# Side-chain replacements in a minibinder for interleukin-3

The target was human interleukin-3: SYVNCSNMIDEIITHLKQPPLPLLDFNNLNGEDQDILMENNLRRPNLEAFNRAVKSLQNASAIESILKNLLPCLPLATAAPTRHPIHIKDGDWNEFRRKLTFYLKTLENAQAQQTTLSLAIF

The starting binder was this minibinder: MELSEEEIEGYFEALRALVEEMEALVRSEEVSEEVERRFDALLDAFNRLFDKFLRKLKEIDDELERELWRVKLRGARARMRFRRLVRRARRRQ

Predicted structure:
């Protein structure tokens, strides 16, 4: 069946917004973690890390079910990973959702760039 | 507590100007203690303004939030590229 990656990403993000994040919450995401979450060669290992972390969270079954289906949405890696995937403290909902939101936004941005490139190629 | 179109444009203009300056520092490939301090100051200002604007936007149009995140990711990529320049320069010392 057809997989709609944009809809799956939007649905996860909707769940991650509850409850609303406090002011300055994204400032707690250090630059090294941002680098890890943006790296194309870590897309799959990071998704695996999120799939492991979601199991320790209460009331996250809807997120877990969608996360399991995201693998086909990842861009292809161009090289082997050169560093560890993202670390997420077990049971920490706010850390989980800060990191996952950033990850999904980078994935959404990559998909928009891929669509634009496709339109530019005849 | 609705933002006017002029206020929204002002936030985007300021964020874009900050990230453009960060990107210019990356393109210059100059690495010094002064340039590092300048980049860090720009990044700090950018992140504070991003958090402020996102908070004001949280009950507003999803399209505006998507555009705000596109600008945020430009800043994050600029930081990543700048850090690579710094690491390369330090290895040559």
């Amino acid at each position: 069946s057809y997989v709609n990656c944009s809809n799956m990403i939007d649905e996860i993000i909707t769940h991650l917004k509850q409850p609303p994040l406090p002011l300055l919450d994204f400032n707690n995401l250090n630059g090294e973690d941002q680098d890890i979450l943006m790296e194309n060669n870590l897309r799959r290992p990071n998704l695996e890390a999120f799939n492991r972390a979601v199991k320790s969270l209460q009331n996250a079954s809807a997120i877990e079910s969608i996360l399991k289906n995201l693998l086909p949405c990842l861009p292809l890696a161009t090289a082997a990973p050169t560093r560890h995937p993202i670390h997420i403290k077990d049971g920490d909902w706010n850390e989980f959702r800060r990191k996952l939101t950033f990850y999904l936004k980078t994935l959404e941005n990559a998909q928009a760039q891929q669509t634009t490139l496709s339109l530019a190629i005849f | 507590m609705e933002l006017s179109e002029e206020e929204i444009e002002g936030y985007f203009e300021a964020l874009r100007a900050l990230v453009e300056e960060m990107e210019a520092l990356v393109r210059s490939e100059e690495v010094s203690e002064e340039v590092e301090r300048r980049f860090d100051a720009l990044l700090d200002a950018f992140n504070r303004l991003f958090d402020k604007f996102l908070r004001k936007l949280k009950e507003i149009d999803d399209e505006l939030e998507r555009e705000l995140w596109r600008v945020k990711l430009r800043g994050a990529r600029a930081r990543m590229r700048f850090r690579r320049l710094v690491r390369r320069a330090r290895r040559r010392q």

Every structure and effect described here came from a prediction model, without measurement, and real binding may differ.

## 1. M80K

We began in the binder's third helix, where M80 lay against the target's D35 and M38. Replacing it with lysine was predicted to be helpful, and this design became the incumbent, the best so far and the basis for the next step.

K80 still leaned on D35, gave up M38 and formed a salt bridge with the target's E39. A positive charge probably suited this acidic patch, enough to outweigh the loss of contacts from binder L73 to target K105 and from binder R77 to target N109.

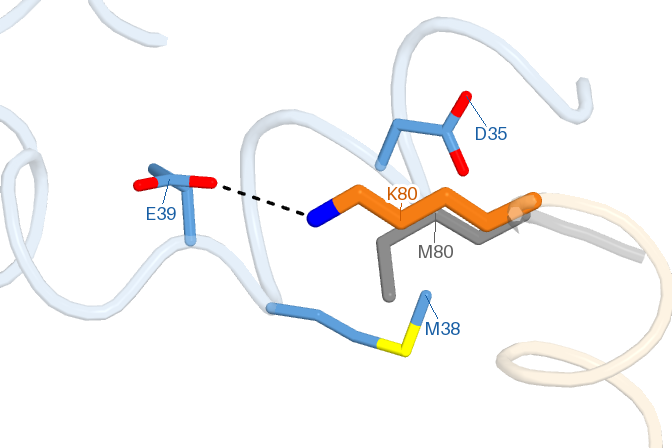
M80K beside the target's D35, M38 and E39, with the old side chain in gray, the new one in orange and target residues in blue. These views use one predicted model apiece and draw its polar contacts as dashes; some don't hold up in repeat predictions, and the text doesn't count them.

## 2. E65K

Near the start of the same helix, E65 made a salt bridge with the target's K17. E65K reversed its charge, and the calculation strongly disfavored it.

The model could no longer place the binder with confidence, so there were no new contacts to read. Most likely, facing one lysine with another had turned attraction into repulsion. E65 stayed.

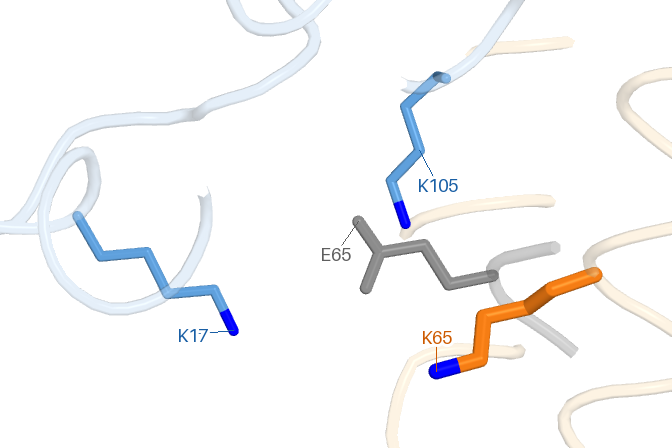
E65K with the target's K17 and K105.

## 3. D51A

Over in the second helix, D51 only grazed the target's L24, F26 and N27 in the incumbent. Trimming it to alanine was expected to hurt, and was not kept.

A51 had just a faint contact with N27, although binder K80 picked up the target's M38. Remember that alanine's side chain cannot make hydrogen bonds. Aspartate had made one to N27 in the starting design, and losing that option may have been the cost.

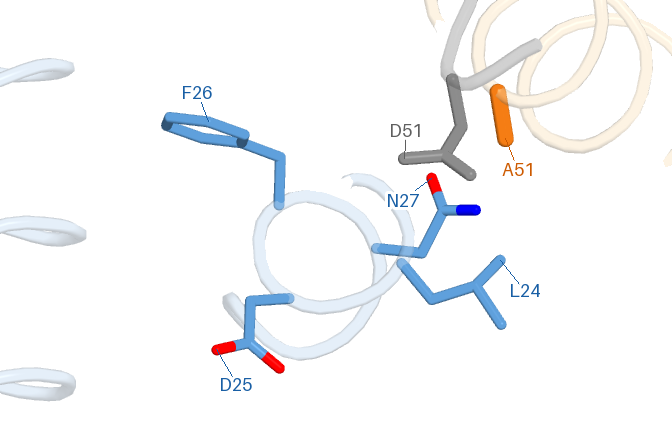
D51A with the target's L24, D25, F26 and N27.

## 4. K80L

Back at binder position 80, lysine rested on the target's D35 and paired with E39. The replacement K80L was predicted to be harmful, so lysine remained.

Leucine touched D35 and M38, much as methionine had, and binder L73 regained the target's K105. But the salt bridge was gone. With both hydrophobic residues falling behind lysine, we can infer that charge mattered more here than nonpolar contact.

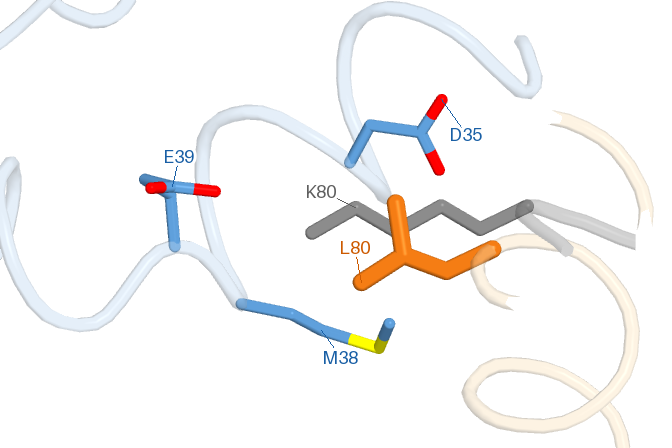
K80L with the target's D35, M38 and E39.

## 5. K72L

K72, in the middle of the third helix, made only glancing contact with the target's Q34 and F102. The calculation favored leucine in its place, and K72L joined M80K in the incumbent.

L72 settled against the ring of the target's F26, and the binder shifted. Its L73 recovered target K105 and its K80 lay against M38 and E39, while its R66 lost a salt bridge to target D10. So why did leucine suit this position and not position 80? Probably because the partner here was aromatic, and leucine could cover it without bringing a charge along.

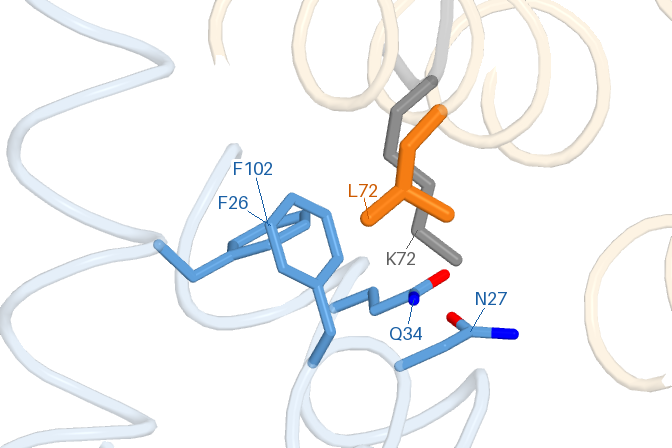
K72L among the target's F26, N27, Q34 and F102.

## 6. R79S

Further along that helix, R79 lay on the target's G31, hydrogen-bonded to its backbone and formed a salt bridge with D35. Shortening it to serine was expected to hurt badly.

S79 made no lasting contact with the target. Binder L72 also came off F26, and binder R87 ended up near a like charge, the target's R83. Glycine leaves its backbone exposed, and arginine apparently had the length to reach both that backbone and the nearby acid. The incumbent kept R79.

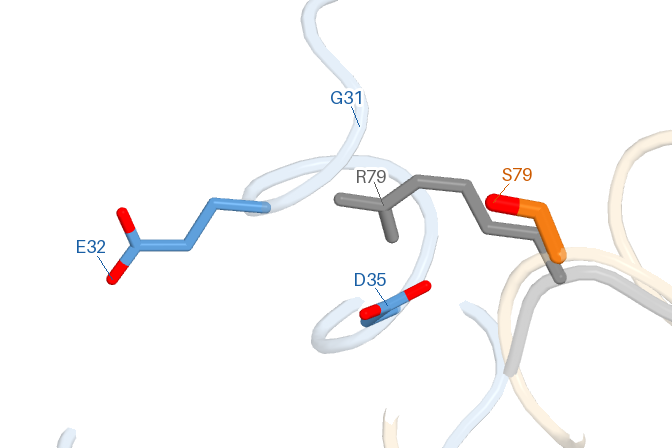
R79S with the target's G31, E32 and D35.

## 7. R79N

This step put asparagine in place of the same arginine, with its links to the target's G31 and D35. The replacement was predicted to be very harmful and was dropped.

No reliable binding arrangement emerged. Asparagine can donate hydrogen bonds, but like serine it is short and neutral. Together, these steps suggested that polarity was not enough, and that the position needed arginine's reach, its charge or both.

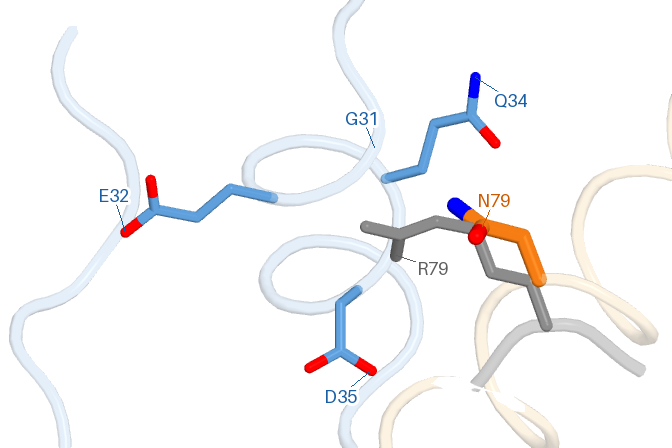
R79N with the target's G31, E32, Q34 and D35.

## 8. L73T

L73, in the third helix, nestled among the target's F102, K105, T106 and N109. Threonine there was heavily disfavored by the calculation, and leucine stayed.

T73 did make a hydrogen bond to N109, but the leucine's packing disappeared and the binder moved. Binder W69 lost the target's F26, and binder K80 no longer lay against E39. It seems that a hydrogen bond could not make up for the nonpolar bulk that had seated this helix.

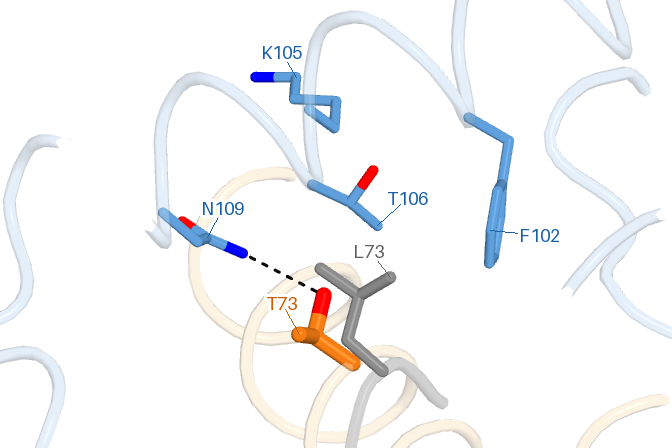
L73T with the target's F102, K105, T106 and N109.

## 9. E59T

In the loop between the binder's second and third helices, E59 just brushed the target's L23. E59T was expected to help, and it was carried forward alongside M80K and K72L.

T59 had no persistent target contact of its own, but binder D51 regained its hydrogen bond to the target's N27. Perhaps the loop sat differently, or removing a charge near a leucine was useful. The contacts did not settle the cause.

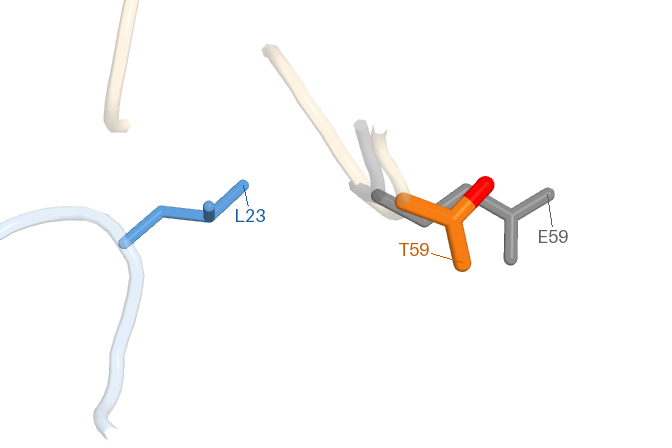
E59T near the target's L23.

## 10. R91A

At the far end of the third helix, R91 had no stable contact with the target. Alanine there was predicted to be harmless but no improvement, so the incumbent stood.

A91 was equally uninvolved, which probably explains the result. Binder L73 lost its packing against the target's T106 and N109, without an evident penalty.

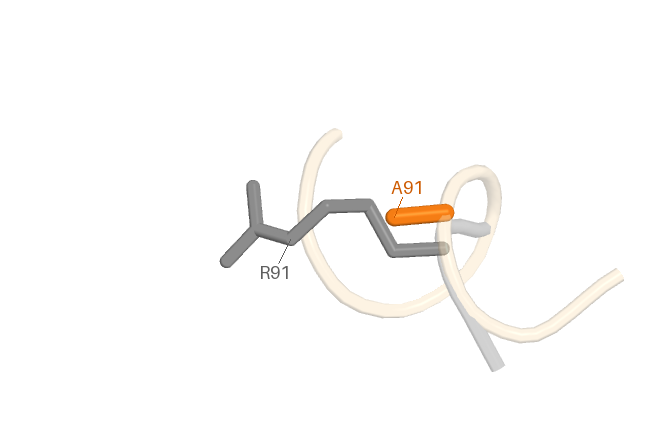
R91A, with no target residue close enough to draw.

## 11. R84K

R84, also in the third helix, did not engage the target in any sustained way. The calculation neither favored nor disfavored R84K, and it was not adopted.

Lysine found no partner either. Exchanging one long, positive side chain for another outside the contact surface presumably changed little.

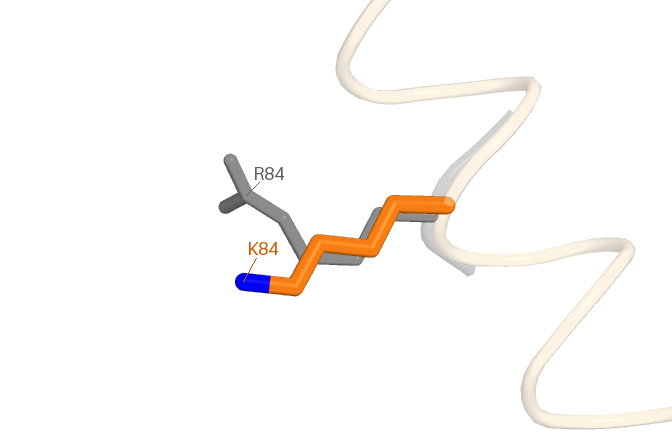
R84K, with no target residue near enough to show.

## 12. V19I

Now to the first helix, where V19 had no regular target contact. The slightly larger isoleucine was expected neither to help nor to hurt, and valine stayed.

I19 remained out of the interface, and the similar chemistry was probably easy to accommodate. Binder L73 slipped off the target's T106 and binder K80 lost its packing on E39, with no clear effect on the outcome.

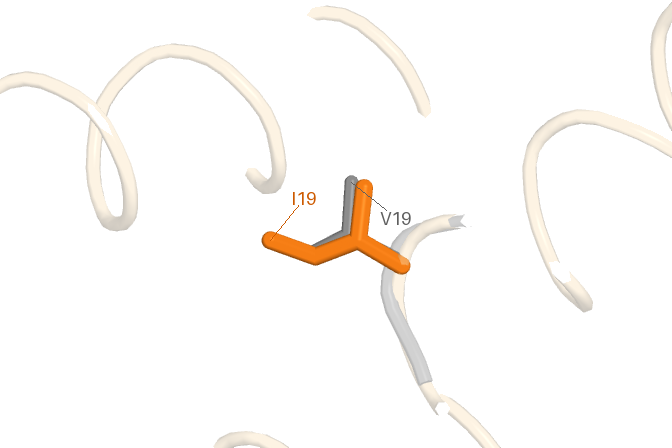
V19I, with no target residue in drawing range.

## 13. R77Q

In the incumbent, R77 of the third helix again had a hydrogen bond to the target's N109. Replacing it with glutamine was predicted to be harmless, though it offered no gain and was not retained.

Q77 gave up that bond and rested on the target's M38. Either the contacts were of similar worth or neither mattered much. Compare R79: two arginines close together on one helix responded very differently to losing their charge and length.

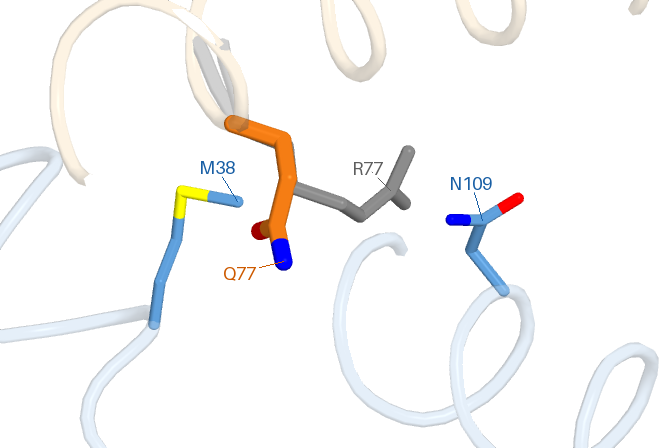
R77Q with the target's M38 and N109.

## 14. A76R

The small side chain of A76, in the third helix, was tucked against the target's M38 and F102. For A76R, the predicted harm was large, and the incumbent was unchanged.

R76 kept M38, left F102 and hydrogen-bonded to the target's Q34. But look at the neighbors. Binder R79 also turned to Q34 and lost its hold on G31, and binder E65 lost its packing on the target's F26. A long, charged side chain probably crowded a snug nonpolar spot and disturbed better contacts than it made.

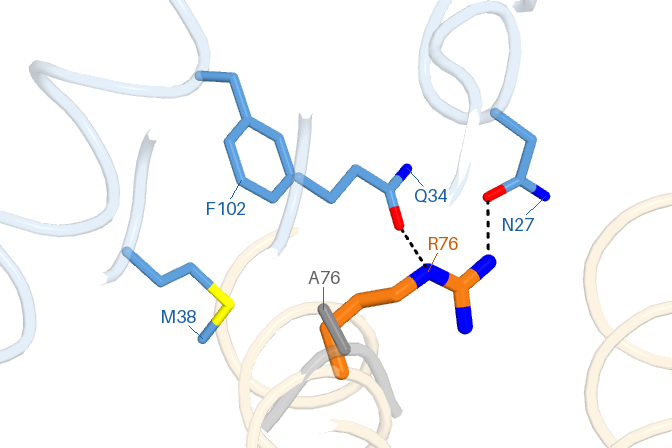
A76R with the target's N27, Q34, M38 and F102.

## 15. L64V

L64, near the beginning of the third helix, had no consistent contact with the target. The calculation was indifferent to L64V, so leucine remained.

Valine made no such contact either, and binder L73 lost the target's N109 at no apparent cost. A smaller hydrophobic residue was probably tolerated because this position was outside the interface.

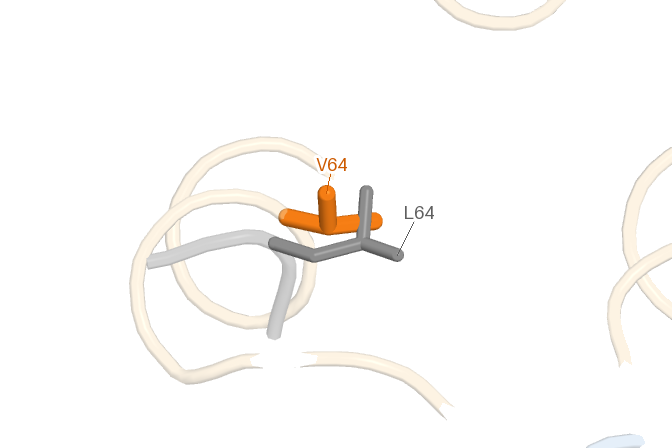
L64V, with no target residue close enough to appear.

## 16. E13R

E13, in the first helix, had no lasting partner on the target. Reversing its charge with E13R was predicted to be neutral, and the replacement was left out.

R13 found no partner either. Set this beside E65K: charge reversal seemed to matter when the residue faced a charge on the target.

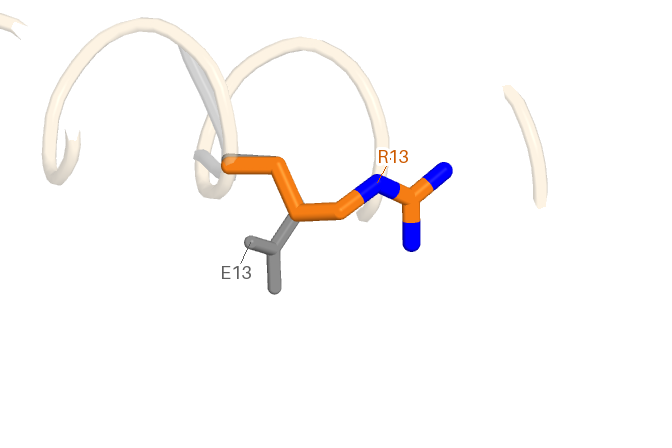
E13R, with no target residue nearby to draw.

## What the predictions favored

The best design overall carried E59T/K72L/M80K. The calculation favored it by a wide margin over the start and modelled its interface with confidence.

Its sequence was: MELSEEEIEGYFEALRALVEEMEALVRSEEVSEEVERRFDALLDAFNRLFDKFLRKLKTIDDELERELWRVLLRGARARKRFRRLVRRARRRQ

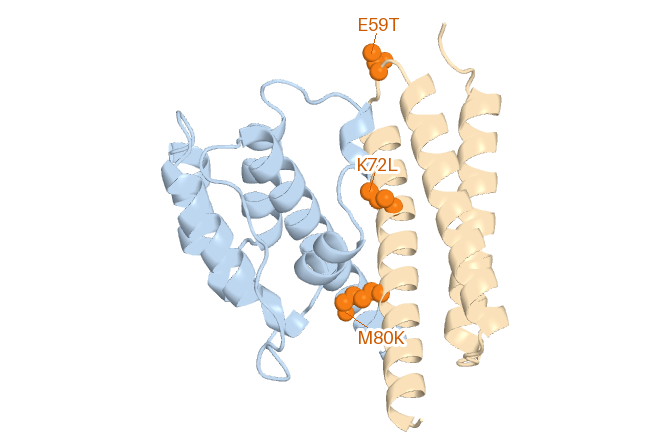
The final complex, with the target in pale blue, the binder in pale orange and the side chains that differ from the start as orange spheres.

So what did this target want? The predictions favored a hydrophobic center on the binder's third helix. Binder L68, W69 and L72 gathered around the target's F26, while W69 and L73 covered the region of F102 and K105, and little A76 fitted against M38 and F102. Binder L54 and I60 extended the nonpolar surface toward the target's L23. Among these positions, only 72, 73 and 76 were tested, favoring leucine, leucine and alanine.

Around that center, the predictions favored complementary charges: glutamate at binder position 65 facing the target's K17, arginine at 79 reaching G31 and D35, and lysine at 80 meeting E39. Binder R83, untested, also paired with D35. Aspartate at 51 supplied a hydrogen bond to the target's N27, and threonine was preferred to glutamate at loop position 59 for unclear reasons. Position 77 tolerated glutamine, and replacements at 13, 19, 64, 84 and 91 made little difference.

The things to avoid, by these predictions, were a positive charge at binder position 65, alanine at 51, short neutral residues at 79, hydrophobic ones at 80, a small polar residue at 73 and a bulky charged one at 76. At both 73 and 76, a new hydrogen bond came with a much poorer predicted design, so each new contact had to be weighed against what it displaced.